# Changing a minibinder against a HEPN domain-containing protein

This site on a HEPN domain-containing protein mixes aromatic and aliphatic side chains with charged ones. A binder has to cover the oily surface while leaving the nearby arginines, lysine and aspartate either paired or in contact with water.

Target sequence: MMRRYRDWLRQAKRKLESAKWDLKGKFYEDACFSSQQAAELAAKAFLERRGMAEIGYSIFFLLSRVQDIPEDLLEKAKVLDRYYILTRYPNGFDRGAPMDYFEEKTAKEAIKFAENIIGFIAREIE

Starting binder, 65 residues: SREEAIEIVEEMVDVVQEAGKDDPELHPEVWQRLEELAARLLGRNPDDPESVKREFEEFKRELSQ

Folding the sequences together gives this model.
């Protein structure tokens, strides 16, 4: 069987770049969603590299199954998990209204958190 | 009420993140339930938030068993 963790980690890095382009384009909710997707792919790559089942969709849950994960990264994963749900229904939020849940600040934070998680995982398994 | 729906979804995510840590096989089911309730709160034809909140409170009780 081909090892898929390297492919998933590569896809995670590519998705993170997509998030950075969304930020530049001022598509802040898309940047948050892409950041969550990037970190989730990296978390699944991490578990696969360690021979663990990638059961689940929560980054926090996936990473919490590994004892050597810094607590700081687990807290960042908690934040990113919200974007999986909250960005899937943009019409339910604020279509063109002045609601500011997804601002530039929020998108920059999501990208930073995803970078931290992906960077840690890459150092551990590349 | 959009703000109310967002607050309920954030609470649901917090609860689900802690649920299933001791039983990993339950996590896909718990997460799918979250997705179902979130769709009913945030989708194009949202349900009454209080109705969804009541179902979530019942689901929370099931998780503590």
């Amino acid at each position: 069987m081909m090892r898929r963790y390297r492919d998933w980690l590569r896809q995670a890095k590519r998705k993170l770049e997509s998030a950075k382009w969304d930020l530049k384009g001022k598509f802040y909710e898309d940047a948050c969603f892409s950041s969550q997707q990037a970190a989730e792919l990296a978390a699944k790559a991490f578990l696969e590299r360690r021979g663990m089942a990638e059961i689940g969709y929560s980054i926090f849950f996936l990473l919490s199954r590994v004892q050597d994960i810094p607590e700081d990264l687990l807290e960042k994963a908690k934040v990113l998990d919200r974007y999986y749900i909250l960005t899937r229904y943009p019409n339910g939020f604020d279509r063109g209204a002045p609601m500011d849940y997804f601002e530039e600040k929020t998108a920059k934070e999501a990208i930073k958190f995803a970078e931290n998680i992906i960077g840690f995982i890459a150092r551990e398994i590349e | 009420s959009r703000e109310e729906a967002i607050e309920i979804v954030e609470e649901m995510v917090d609860v689900v993140q802690e649920a299933g840590k001791d039983d990993p096989e339950l996590h896909p089911e718990v997460w799918q339930r979250l997705e179902e309730l979130a769709a009913r709160l945030l989708g194009r034809n949202p349900d009454d938030p209080e109705s969804v909140k009541r179902e979530f409170e019942e689901f929370k009780r099931e998780l503590s068993q």

All structures and outcomes here are predictions from a structural model, plausible but unverified by measurement. Each mutant is made from and compared with the template, the best design so far. Target residues are labelled as such; all others belong to the binder.

## D14P

Predicted binding to the target after D14P is about unchanged. D14, in helix 1, forms a salt bridge with target R82. Proline finds no lasting partner, and H27 also loses contact with target S58. The salt bridge appears dispensable, but the template keeps D14.

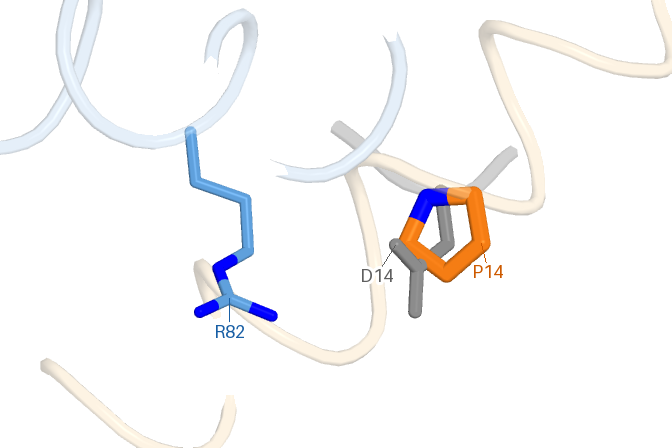
D14P beside target R82, with the old side chain in gray, the new one in orange and target residues in blue. In every panel, a dashed line is a polar contact in that particular model; only those that persist from model to model count as bonds in the text.

## L42M

The modelled interaction between the target and the L42M mutant is essentially unaffected. L42, in helix 2, rests against target Y89, and the longer, flexible methionine also reaches target L86 and F93. That wider contact brings no evident gain, so leucine stays.

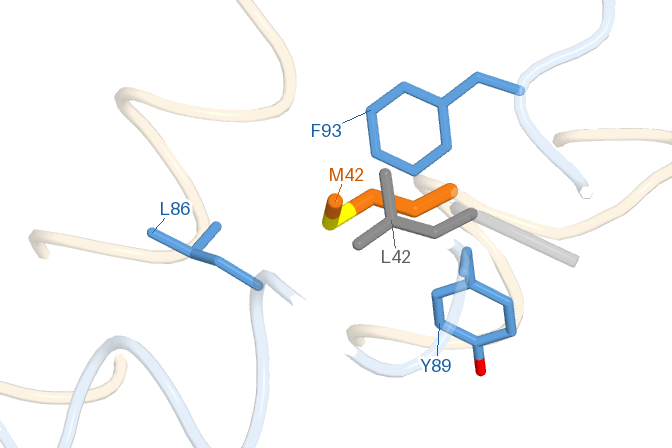
L42M with target L86, Y89 and F93.

## E10M+L42F

Relative to the template, E10M+L42F makes a roughly equivalent binder in the model. M10 trades a hydrogen bond to target Y101 for packing against target R82 and Y101, while F42 touches target L86 as well as Y89. K21 also comes near the like charge of target K78. Gains and losses may cancel, and neither change is kept.

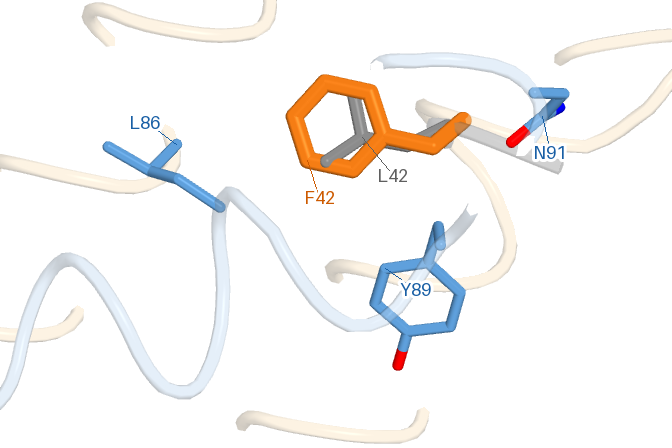
L42F with target L86, Y89 and N91.

## E35K+A39G

Within the binder, E35K+A39G does not appreciably alter predicted affinity. K35 still lies against target Y84 but lacks glutamate's hydrogen bond to it and the salt bridge to target R88. E18 loses its salt bridge to target K78 too.

Where A39 packs against target Y89, G39 offers a backbone hydrogen bond, and R2 gains a bond to the backbone of target P90. These may offset the lost charge pairs. The template stays as it is.

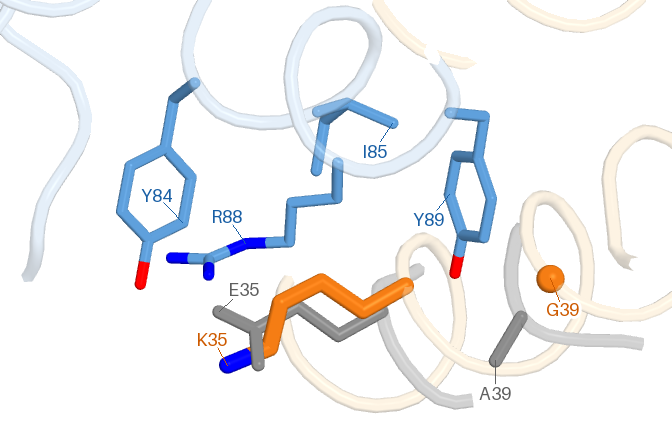
E35K+A39G with target Y84, I85, R88 and Y89.

## H27S+A38I

With H27S+A38I, the binder is expected to bind less avidly. In the template, H27 lies across target G56, S58 and F61, and A38 just grazes target I85 and Y89. The mutant cannot be placed reliably, so it is unclear whether serine covers too little or the branched isoleucine crowds the interface. Both changes are dropped.

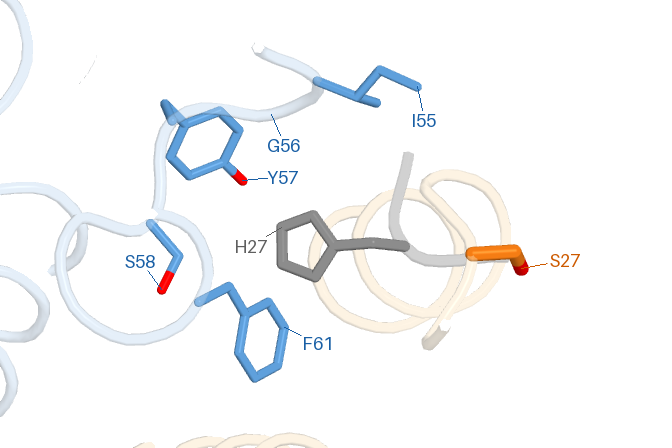
H27S with target I55, G56, Y57, S58 and F61.

## W31L+L42F

Of the template and the W31L+L42F mutant, the better predicted binder is the template, by far. W31 spreads its indole ring over target Y57, S58, Y84 and I85, an area leucine is probably too small to cover. The mutant has no dependable bound structure. Since L42F is tolerated alongside E10M, W31L is the likelier cause.

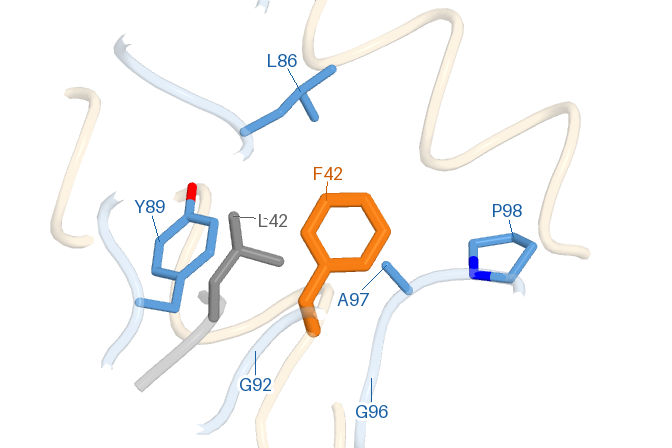
L42F with nearby target residues, including L86, Y89 and P98.

## E3L+W31K

Computed binding after E3L+W31K is greatly reduced, and the mutant is set aside. E3 has no stable target contact to lose, whereas lysine at 31 replaces a broad aromatic face with a narrow, charged chain. That points to W31 again, although the changes are not separated and the model settles on no clear complex.

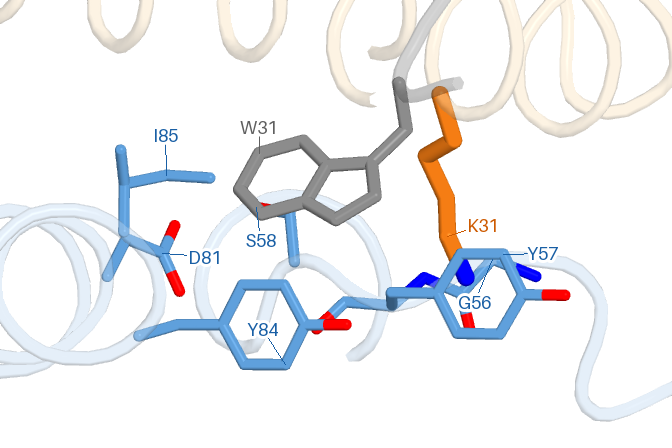
W31K laid onto the template's pose, with target residues including Y57, S58, D81, Y84 and I85.

## L34R

The predicted interaction between the target and the L34R mutant suffers badly. L34 makes a hydrophobic contact with target I85, and with arginine there, no trustworthy binding geometry emerges. Burying a long, charged side chain against isoleucine is probably too costly. L34 stays.

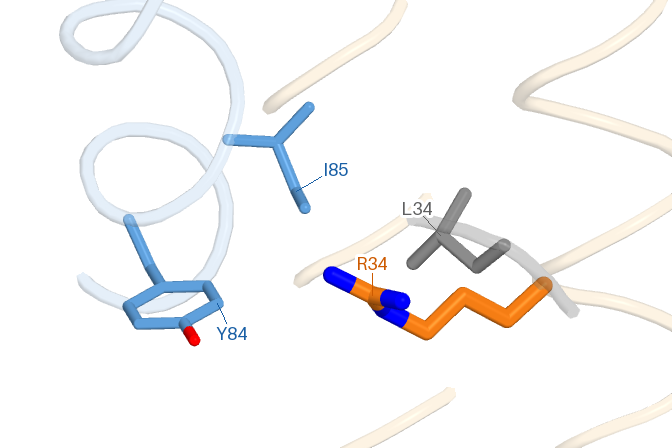
L34R laid onto the template's pose, with target Y84 and I85.

## K21I+W31F

Relative to the template, K21I+W31F makes a far poorer binder in the model, and is discarded. K21 normally leans on target F60, but the mutant's placement is too uncertain to give new contacts. K21I may contribute, yet every mutant lacking W31 fares very poorly, suggesting that even a smaller aromatic ring cannot stand in for the indole.

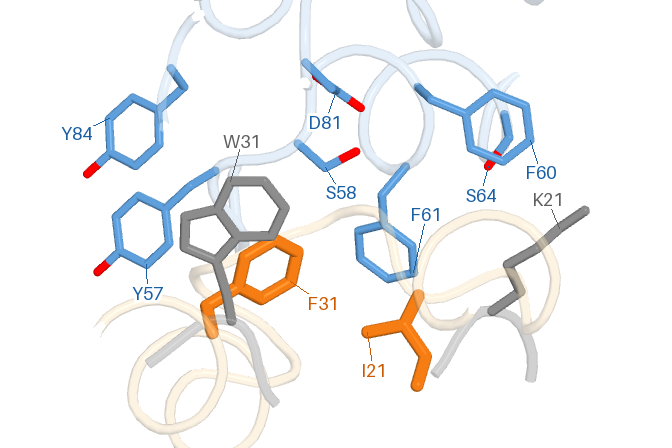
K21I+W31F laid onto the template's pose, with target residues including Y57, F60, F61 and Y84.

## E7R

The E7R change increases the binder's predicted affinity. Neither residue at this helix 1 position holds a steady contact with the target. Elsewhere, R2 gains a hydrogen bond to the backbone of target P90, and packs against target D94 while bonding to it through its own backbone. A39 stops packing against target Y89.

The benefit seems indirect, perhaps because the charge reversal shifts how the helix sits. E7R becomes the template.

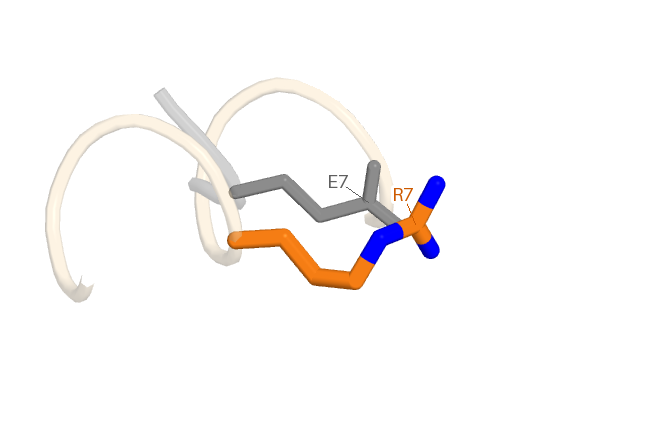
E7R, with no target residue close enough to be drawn.

## R2V+A39L

With R2V+A39L, the binder is expected to bind much less avidly. R2 hydrogen-bonds to target Y89, P90 and D94 and lies against target G92, D94 and M99; valine merely packs against target R95 and P98. Position 39 exchanges its backbone hydrogen bond to target Y89 for leucine packing, and I6 leaves target M99. Lost polar contacts, added bulk at 39 or both could be responsible. Neither change is kept.

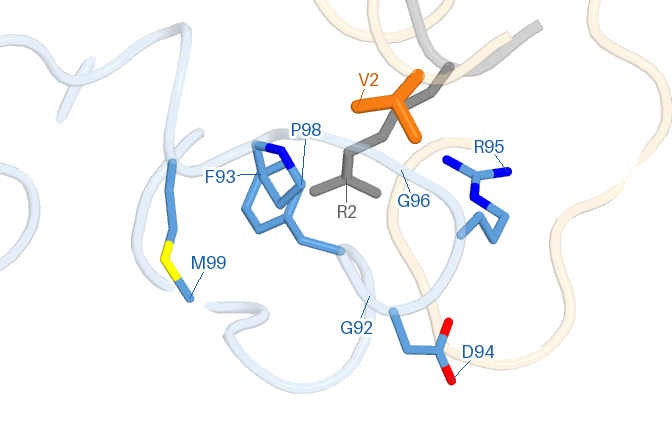
R2V with target residues including G92, D94, R95, P98 and M99.

## H27K

Of the template and the H27K mutant, neither is clearly the better predicted binder. Lysine gives up histidine's contacts with target G56, S58 and F61, while L26 moves onto target F61, possibly compensating. Histidine thus seems replaceable, though the template is unchanged.

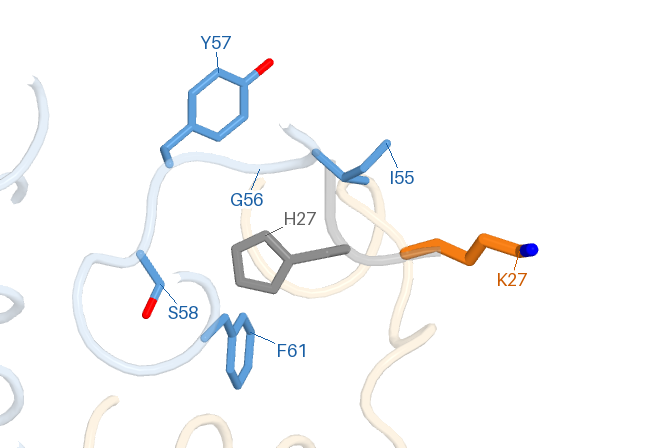
H27K with target I55, G56, Y57, S58 and F61.

## V13H

Predicted binding after V13H is sharply reduced. V13 sits against target R82. Histidine keeps that contact, adds target D81 and I85, and hydrogen-bonds to target Y57. However, R2 loses target D94 and H27 loses target F61. The larger, more polar ring may wedge the partners out of alignment, so V13 stays.

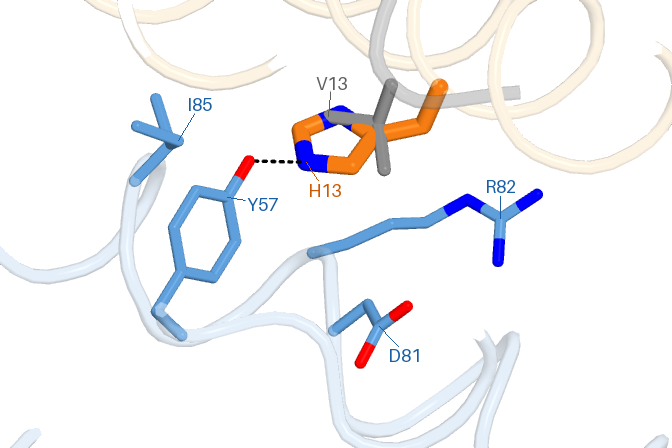
V13H with target Y57, D81, R82 and I85.

## P24Y

The modelled interaction between the target and the P24Y mutant suffers. P24, early in helix 2, contacts target F61. Tyrosine instead reaches target R65 and hydrogen-bonds to the backbone of target I55, while R2 loses target D94 and M99. The new contacts apparently do not repay these losses, and proline is retained.

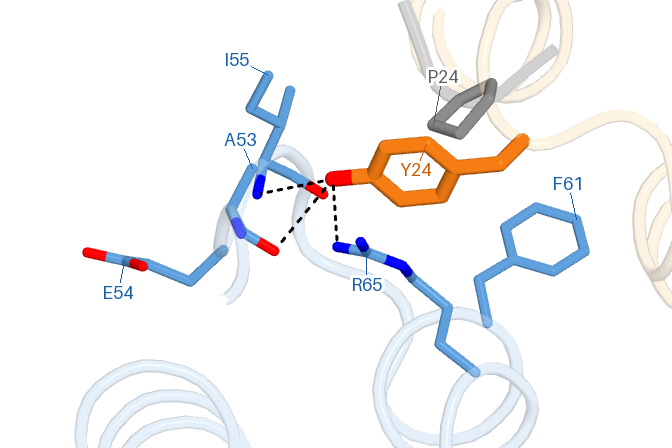
P24Y with target residues including I55, F61 and R65.

## H27Q+A39G

Relative to the template, H27Q+A39G makes a better predicted binder. Of histidine's contacts, Q27 keeps only target F61, and V16 joins it on that ring. G39 preserves the backbone hydrogen bond to target Y89, while R2 loses its bonds to target Y89, P90 and D94.

A better fit around target F61 may explain the gain. A39G also occurs in the neutral E35K+A39G mutant, but neither change is tested alone, so neither can take the credit. Both enter the template.

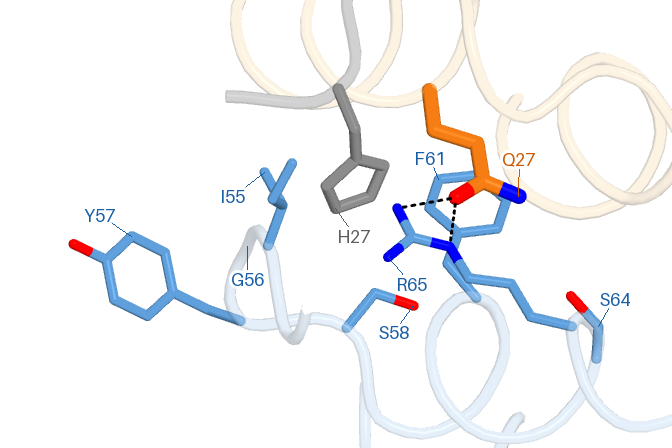
H27Q with target residues including G56, S58, F61, S64 and R65.

## L26A

The L26A change decreases the binder's computed affinity and is not kept. Neither leucine nor alanine contacts the target consistently, and R2 even regains its hydrogen bonds to target Y89, P90 and D94. The contacts do not explain the loss; leucine might support the binder's own fold.

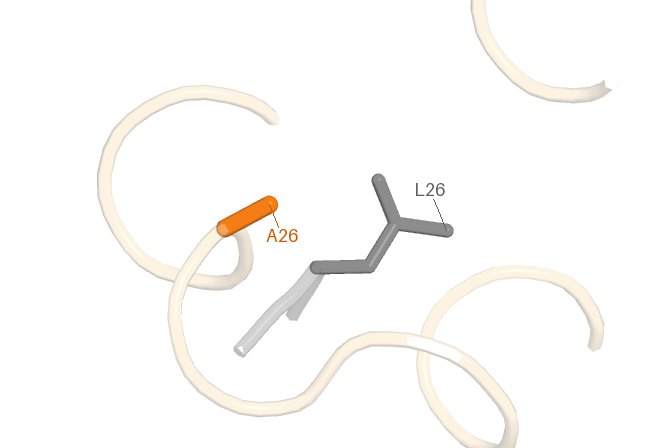
L26A, with no target residue near enough to be drawn.

## The design with E7R+H27Q+A39G

The best design overall carries E7R+H27Q+A39G. It is predicted to bind far better than the starting binder, and its interface is modelled with confidence.

Final sequence: SREEAIRIVEEMVDVVQEAGKDDPELQPEVWQRLEELAGRLLGRNPDDPESVKREFEEFKRELSQ

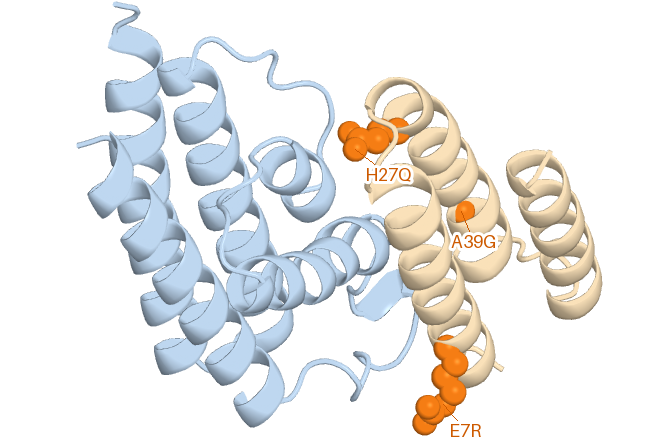
The whole final complex, with the target in pale blue, the binder in pale orange and the side chains that differ from the start as orange spheres.

## What the target wants from a binder

The predictions favor a hydrophobic center around target Y84 and I85: tryptophan at 31, a nonpolar residue such as leucine at 34, and a compact one such as valine at 13. In the final design, V16, Q27, V30 and W31 gather around target F61, while I6 and V9 cover target L86. Target Y89 takes a backbone hydrogen bond from a small residue at 39 and accepts leucine, methionine or phenylalanine at 42.

Polar residues complete the interface. Q17 bonds to target K78 and D81, E10 to target Y101, D14 to target R82, and E35 to target Y84 and R88. Q17 is untested, but the other three appear replaceable in the mutants tried. Away from direct contact, the model prefers arginine to glutamate at 7 and leucine to alanine at 26.

The predictions argue against replacing W31, placing arginine at 34, or putting bulky rings at 13 or 24, and against the pairs H27S+A38I and R2V+A39L. Added contacts alone are a poor guide to predicted affinity at this site, especially when they displace others.